Substitutions in a nanobody modelled against YoeB

The target is the putative mRNA interferase YoeB from Bacteroidota.

Target sequence: MSFGFTSQFKKDFKKLKSENSKLSSKVMELLFSIEDCLNRPLEGIGQPELLKGNLARCYSRRINQKHRLIYTYSSKDKIELISCYGHYSDK

Starting nanobody, numbered sequentially along the chain: QVQLVESGGGLVQAGGSLKVSCAASGRTSSIFAMAWFRQAPGKEREFVSGIDWGGNTNYADSVKGRFTISRDNTKNTVSLQMDSLKPEDTAVYYCAATLLNIGEEDWNDLAVYWGQGTQVTVSS

Modelled complex:
């Protein structure tokens, strides 16, 4: 089980950390929950949902009202973290 | 939740050696990589050395050849052996950890869990 990440996620994560360290801590809580729920991808904290349209096959979990963690399963036990700043419907 | 505790700091004469250790507790099975940073008075905290679960290591240029990072395979403990110490190595040494599969990534941007630090003082 491993977490990879995109360059966008890295940029986003830097922004979250600089704005509020509680937000980066929340992202880590979401990662623990994803790891705990590998065979139940719509269970766990952050209201996980499977996205549609251009983000099909991506999952979302809530960081707070403004921010979402977007990720996909690149294999059964490999997760790719795509973005974590902002909301996909706001921009 | 991950907690990190540093130990082994102290006072040493220039040219001497010292070993600092970092013990991780909590959700340690999720840790992918750990690193050492240091902060001297009046300076920004800087990367010193990192190690991942695959055993890949990297070092800041200022410590290459003098410092060696190692990991206990079973105890979630990372150590930094510091040889040929210089007064410029005087700093608080901090341990950091990440859950991410860091290859060539910037540790400073991705580290979330930090210890409280251990003081290393190198006298002339």
């Amino acid at each position: 089980m491993s977490f990879g990440f995109t360059s966008q996620f890295k940029k986003d994560f830097k922004k979250l950390k600089s704005e509020n360290s509680k937000l980066s801590s929340k992202v880590m809580e979401l990662l623990f929950s994803i790891e705990d729920c590998l065979n139940r991808p719509l269970e766990g904290i952050g209201q996980p949902e499977l996205l549609k349209g251009n983000l099909a096959r991506c999952y979302s979990r809530r960081i707070n009202q403004k921010h979402r963690l977007i990720y996909t399963y690149s294999s059964k036990d490999k997760i790719e973290l795509i973005s974590c700043y902002g909301h996909y419907s706001d921009k | 939740q991950v907690q990190l505790v540093e130990s082994g700091g102290g006072l040493v004469q220039a040219g001497g050696s010292l070993k600092v250790s970092c013990a991780a507790s909590g959700r340690t099975s999720s840790i992918f990589a750990m690193a050492w940073f240091r902060q001297a008075p009046g300076k920004e905290r800087e990367f010193v050395s990192g190690i991942d679960w695959g055993g890949n290591t990297n070092y800041a240029d200022s410590v290459k050849g003098r410092f060696t990072i190692s990991r206990d395979n079973t105890k979630n403990t990372v150590s930094l052996q510091m040889d040929s110490l210089k007064p410029e190595d005087t700093a608080v040494y901090y341990c950091a950890a990440t859950l991410l599969n860091i290859g060539e990534e910037d540790w400073n941007d991705l580290a979330v869990y930090w210890g409280q630090g251990t003081q290393v003082t190198v006298s002339s």

All structures and outcomes here come from computation, and none has been measured in an experiment.

The CDR3 mutant L99V/N101S ranks far worse than the starting design. In the starting nanobody, L99 rests against target L31 and F32, and the backbone of N101 hydrogen-bonds to that of target F3. The mutant cannot be placed reliably on the target, so its contacts are unknown and neither substitution can be singled out.

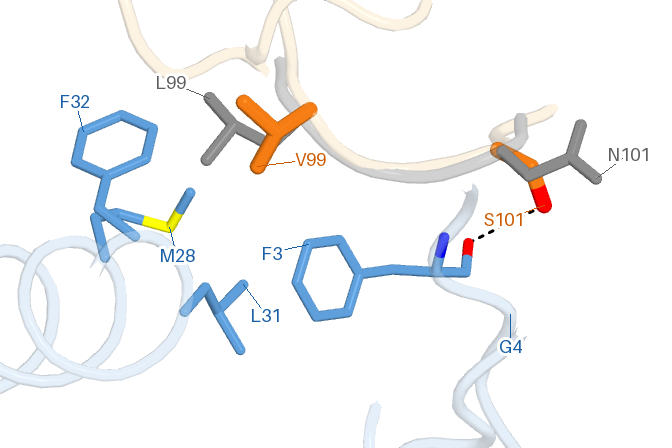
L99V/N101S near target F3, G4, M28, L31 and F32, with old side chains gray, new ones orange and target residues blue. Here and below, any dashes link polar atoms that lie close in one sampled model; some don't hold up in repeat predictions, and the text doesn't count them.

L110D, also in CDR3, is expected to reduce affinity sharply. The leucine lies against target F5, K10 and F13, whereas the aspartate mutant yields no dependable model of the complex. A likely reason is the cost of burying a charge against aromatic rings.

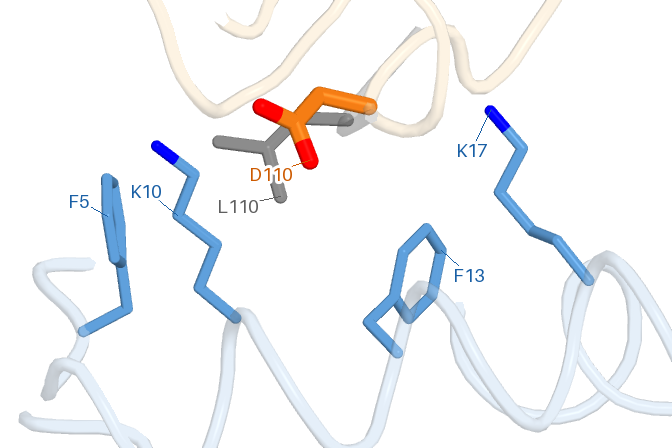
L110D laid onto the earlier design's pose, with target F5, K10, F13 and K17.

The CDR3 pair E105G/A111M scores above the starting design and becomes the running best. Position 105 only grazes target K10 before and after, and position 111 keeps its backbone hydrogen bond to target K17. The gains appear nearby: binder L100 now meets target F9, and binder D109 forms a salt bridge with target K10. The loop may settle differently, but the contacts do not show which substitution is responsible.

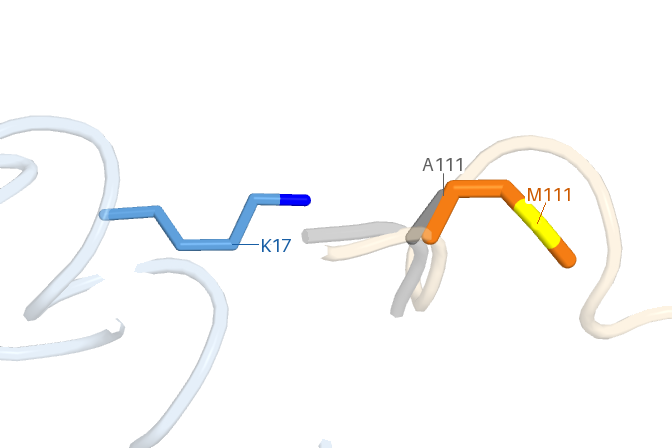
A111M beside target K17.

D109E in CDR3 ranks worse than the running best. Glutamate preserves the salt bridges to target K10 and K14 and the backbone hydrogen bond to K17. However, it no longer packs against K10, and binder I102 loses contact with target F5. With the charge unchanged, the extra methylene seems to disturb the fit.

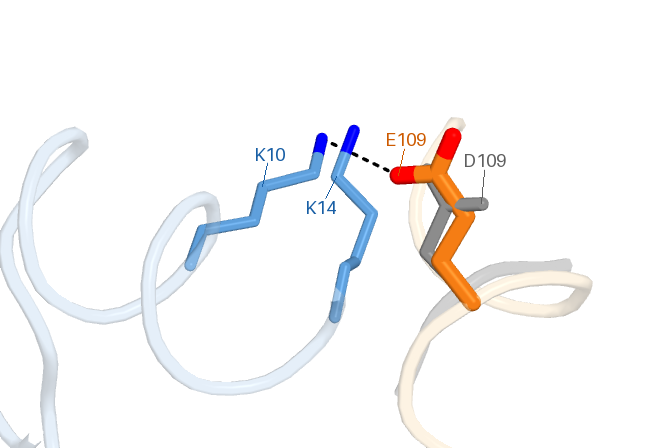
D109E with target K10 and K14.

The calculation strongly disfavors I102L in CDR3. Isoleucine sits against target F5, while leucine finds no lasting contact. Binder D106 also leaves F5, and binder D109 loses its packing and salt bridge with target K10. Since the side chains are isomers, the position of the branch probably matters to how this loop is seated.

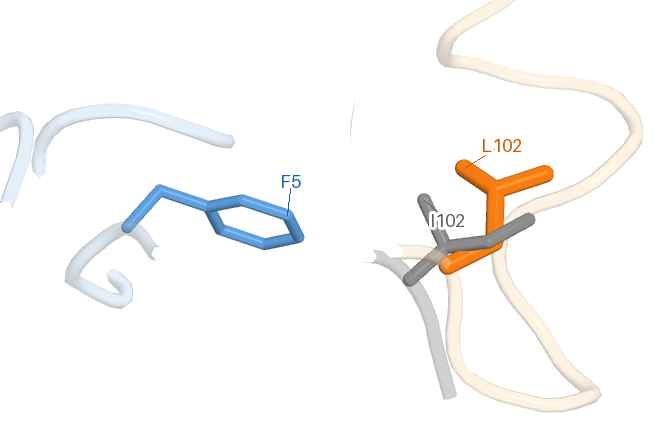
I102L next to target F5.

R27L, in CDR1, is predicted to be harmful. Leucine still touches target F32 but cannot replace the arginine's salt bridges to E35 and D36, which suggests that this acidic stretch of target helix prefers a positive partner. Packing is also lost between binder S30, D106 and D109 and target F32, F5 and K10, respectively.

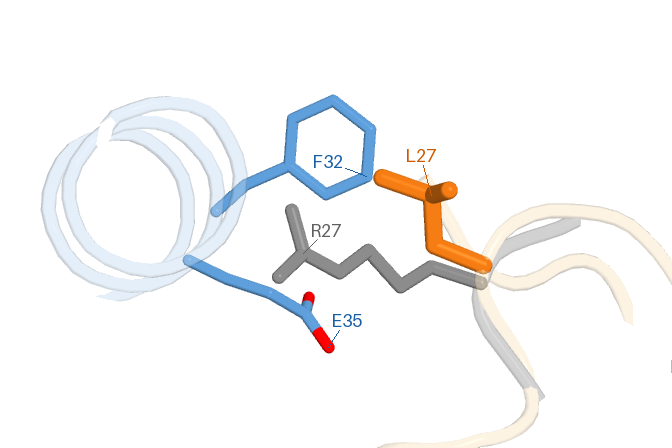
R27L with target F32 and E35, the old binder laid onto the new pose.

W53R, in CDR2, is expected to enhance affinity. The tryptophan has no consistent partner on the target, whereas arginine hydrogen-bonds to the backbone of target M1. A long, flexible donor plausibly suits this end of the target chain, and the mutant comes out ahead even though binder D106 loses contact with target F5. The running best now carries W53R/E105G/A111M.

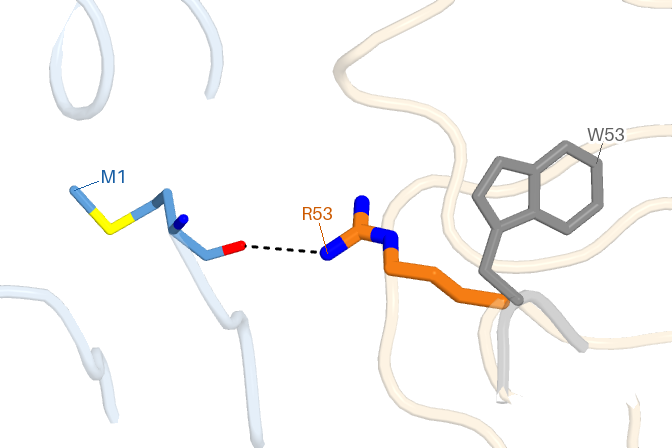
W53R beside target M1.

S30D/Y113D, spanning CDR1 and CDR3, scores far below the running best. Binder S30 lies against target F32 and hydrogen-bonds to E35, and aspartate instead brings a negative charge close to that glutamate. Binder Y113 covers target M28 and F32, while D113 makes no persistent contact. Binder L99, L100 and N101 also lose their respective contacts with target L31, F9 and S2. Charge repulsion and lost hydrophobic packing may both contribute.

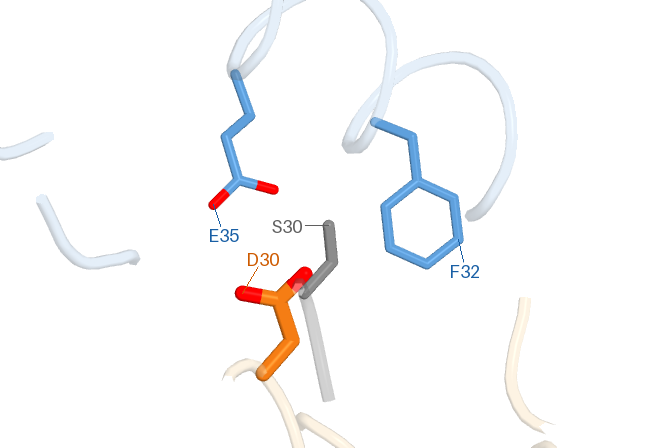
S30D with target F32 and E35.

R27Y in CDR1 ranks far worse. Tyrosine keeps the contact with target F32 but gives up the salt bridges to E35 and D36, and binder D109 disengages from target K10. Taken with the leucine mutant, this suggests that covering F32 is not enough at position 27.

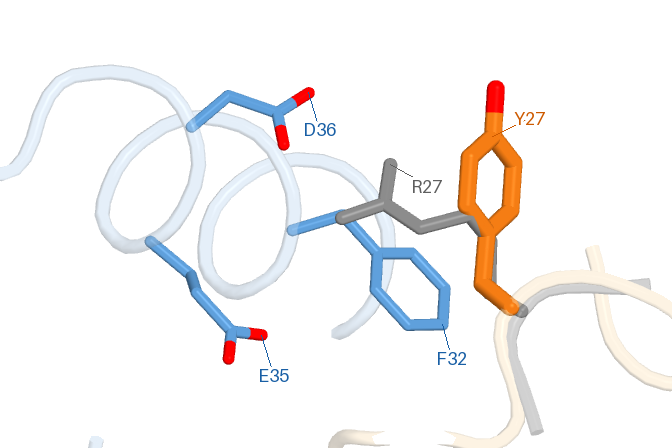
R27Y with target F32, E35 and D36.

R27K/R53Q, in CDR1 and CDR2, is disfavored by the calculation. Lysine retains the contact with target F32 and the salt bridge to D36 but misses E35, perhaps because it lacks arginine's broad guanidinium group. Glutamine at 53 drops the hydrogen bond to target M1. Either loss could explain the result, which new packing between binder N101 and target S2 does not offset.

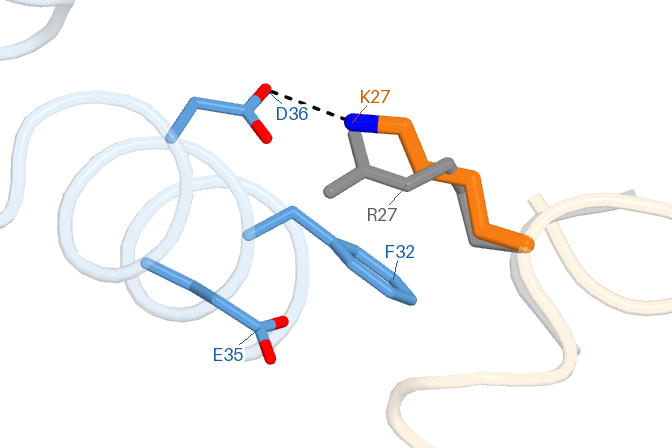
R27K near target F32, E35 and D36.

A large drop in affinity is predicted for S30E/D109E, in CDR1 and CDR3. Binder E30 still touches target F32, but it replaces the serine's hydrogen bond to E35 with a like charge pressed against it. Binder E109 holds target K14 and K17 but lets go of K10. Other contacts shift both ways: binder L100, for example, trades target F9 for F13, and binder D106 gains a salt bridge to target K14. D109E alone was less damaging on an earlier background, so repulsion at position 30 probably adds to the penalty.

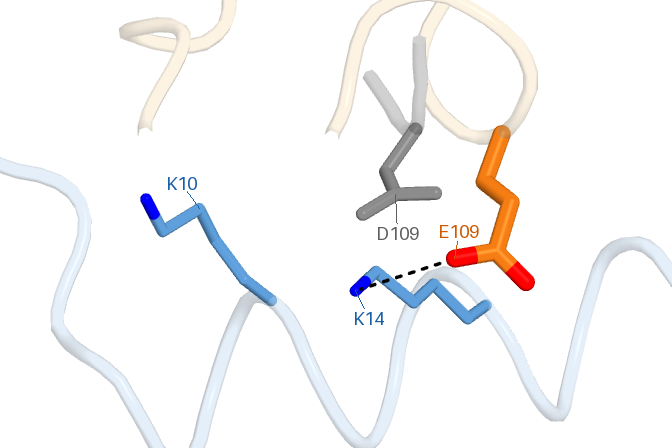
D109E beside target K10 and K14.

D106Y in CDR3 is predicted to be very harmful. The aspartate's salt bridge to target K10 gives way to a ring lying against F5 and K10. Meanwhile, binder I102 is no longer on target F5, L100 leaves target F9, and N101 loses its hydrogen bond to target S2. The bulky ring appears to gain its contacts at the expense of the rest of the loop.

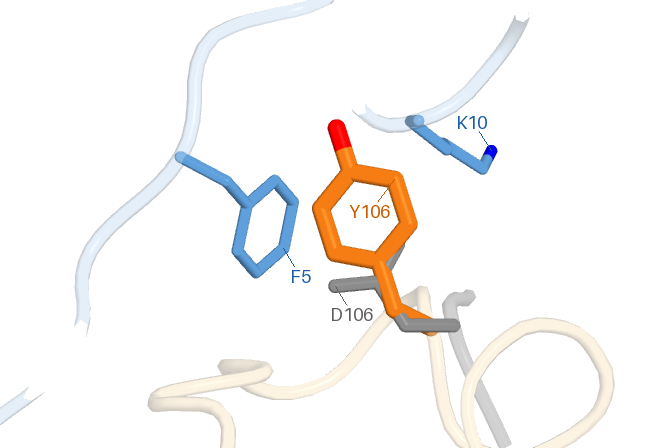
D106Y with target F5 and K10.

The CDR3 mutant L99Y/L100F scores far below the running best. Tyrosine at 99 keeps target M28 and F32 but loses L31. Phenylalanine at 100 keeps target F5 and F9 and also reaches F13, L31 and L81. Around them, binder S30, N101 and L110 lose contacts with target F32, S2 and F13, respectively. The larger rings may crowd the interface, although their separate effects are unknown.

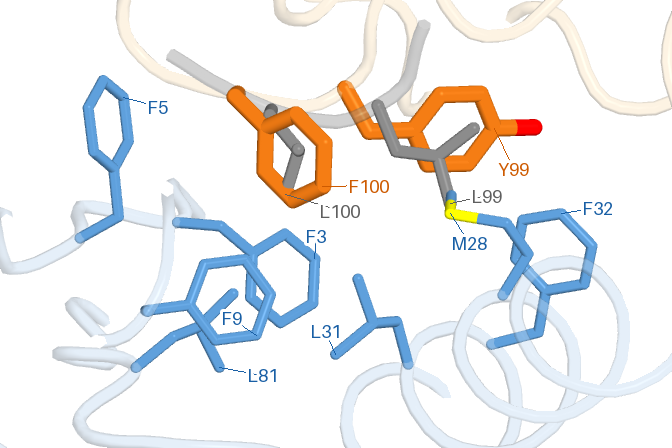
L99Y/L100F among target F3, F5, F9, M28, L31, F32 and L81.

S30Y/Y113L, in CDR1 and CDR3, is expected to reduce affinity. Leucine at 113 maintains the contacts with target M28 and F32. Tyrosine at 30 lies across target F32 and E35 and hydrogen-bonds to D36, where serine had bonded to E35. Some new packing appears elsewhere, but binder R27 loses its salt bridge to target E35, L99 leaves target M28, and L100 leaves target F9. The tyrosine may intrude on R27, though a cost from Y113L cannot be excluded.

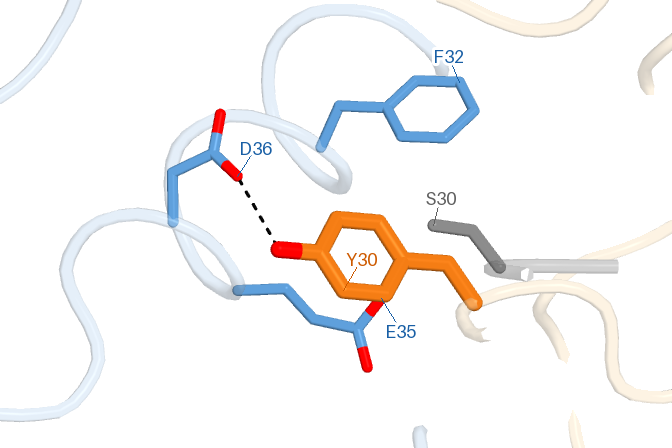
S30Y with target F32, E35 and D36.

L110S/Y113F in CDR3 is strongly disfavored. Phenylalanine at 113 meets target M28 and F32 just as tyrosine does. Serine at 110 merely brushes target F5, where leucine fits against F5, K10 and F13. The salt bridge from binder D109 to target K10 and the backbone hydrogen bond from binder M111 to target K17 also disappear. Losing the leucine is the likelier cause, in line with L110D, but this mutant does not isolate it.

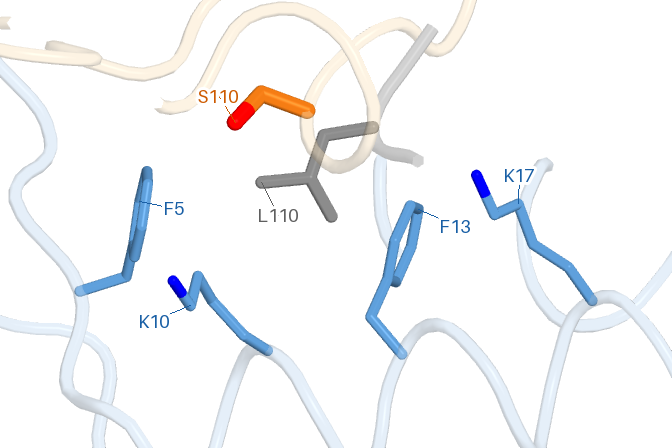
L110S with target F5, K10, F13 and K17.

N101T in CDR3 is predicted to be harmless, ranking about level with the running best, and is not carried forward. Threonine gives up the hydrogen bond to target S2 and the packing against F3 and G4. It keeps the backbone pairing with F3 and adds a hydrogen bond to that backbone, while binder D106 regains target F5. The preserved pairing and the new contacts may balance the losses.

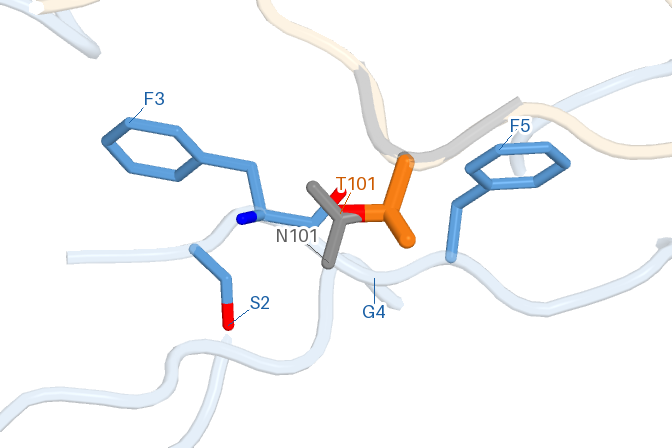
N101T alongside target S2, F3, G4 and F5.

The best design overall is W53R/E105G/A111M, which ranks far better than the starting nanobody and has a confidently predicted interface.

Final sequence: QVQLVESGGGLVQAGGSLKVSCAASGRTSSIFAMAWFRQAPGKEREFVSGIDRGGNTNYADSVKGRFTISRDNTKNTVSLQMDSLKPEDTAVYYCAATLLNIGEGDWNDLMVYWGQGTQVTVSS

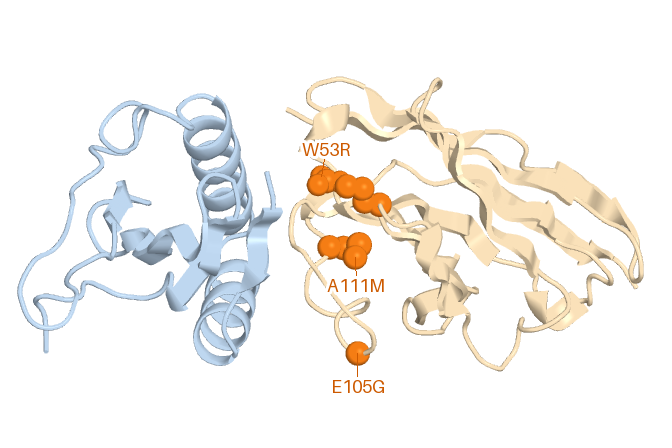
The final complex, with the target pale blue, the binder pale orange and the side chains that differ from the start as orange spheres.

The predictions favor a binder whose CDR3 covers the target's hydrophobic face with closely fitted aliphatic side chains. L99 lies on target M28, L31 and F32, L100 on F5 and F9, I102 on F5, and L110 on F5, K10 and F13. Binder V112 and Y113 extend this cover around target M28. Position 101 pairs its backbone with the target strand at F3 and accepts asparagine or threonine.

Around this core, the calculation prefers complementary charge: arginine at 27 for target E35 and D36, and aspartates at 106 and 109 for the lysine patch formed by target K10 and K14. It also favors a small, neutral serine at 30, an arginine at 53 that reaches the backbone of target M1, and G105 with M111, tested only as a pair.

The predictions argue against polar or charged replacements for L110, uncharged residues at 27, and even modest changes of shape at 102 and 109. On the evidence of combined substitutions, acids at 30 or 113 and rings at both 99 and 100 are also best avoided. Larger aromatic side chains can add contacts of their own, but in these models the gain comes with losses among their neighbors and a worse rank.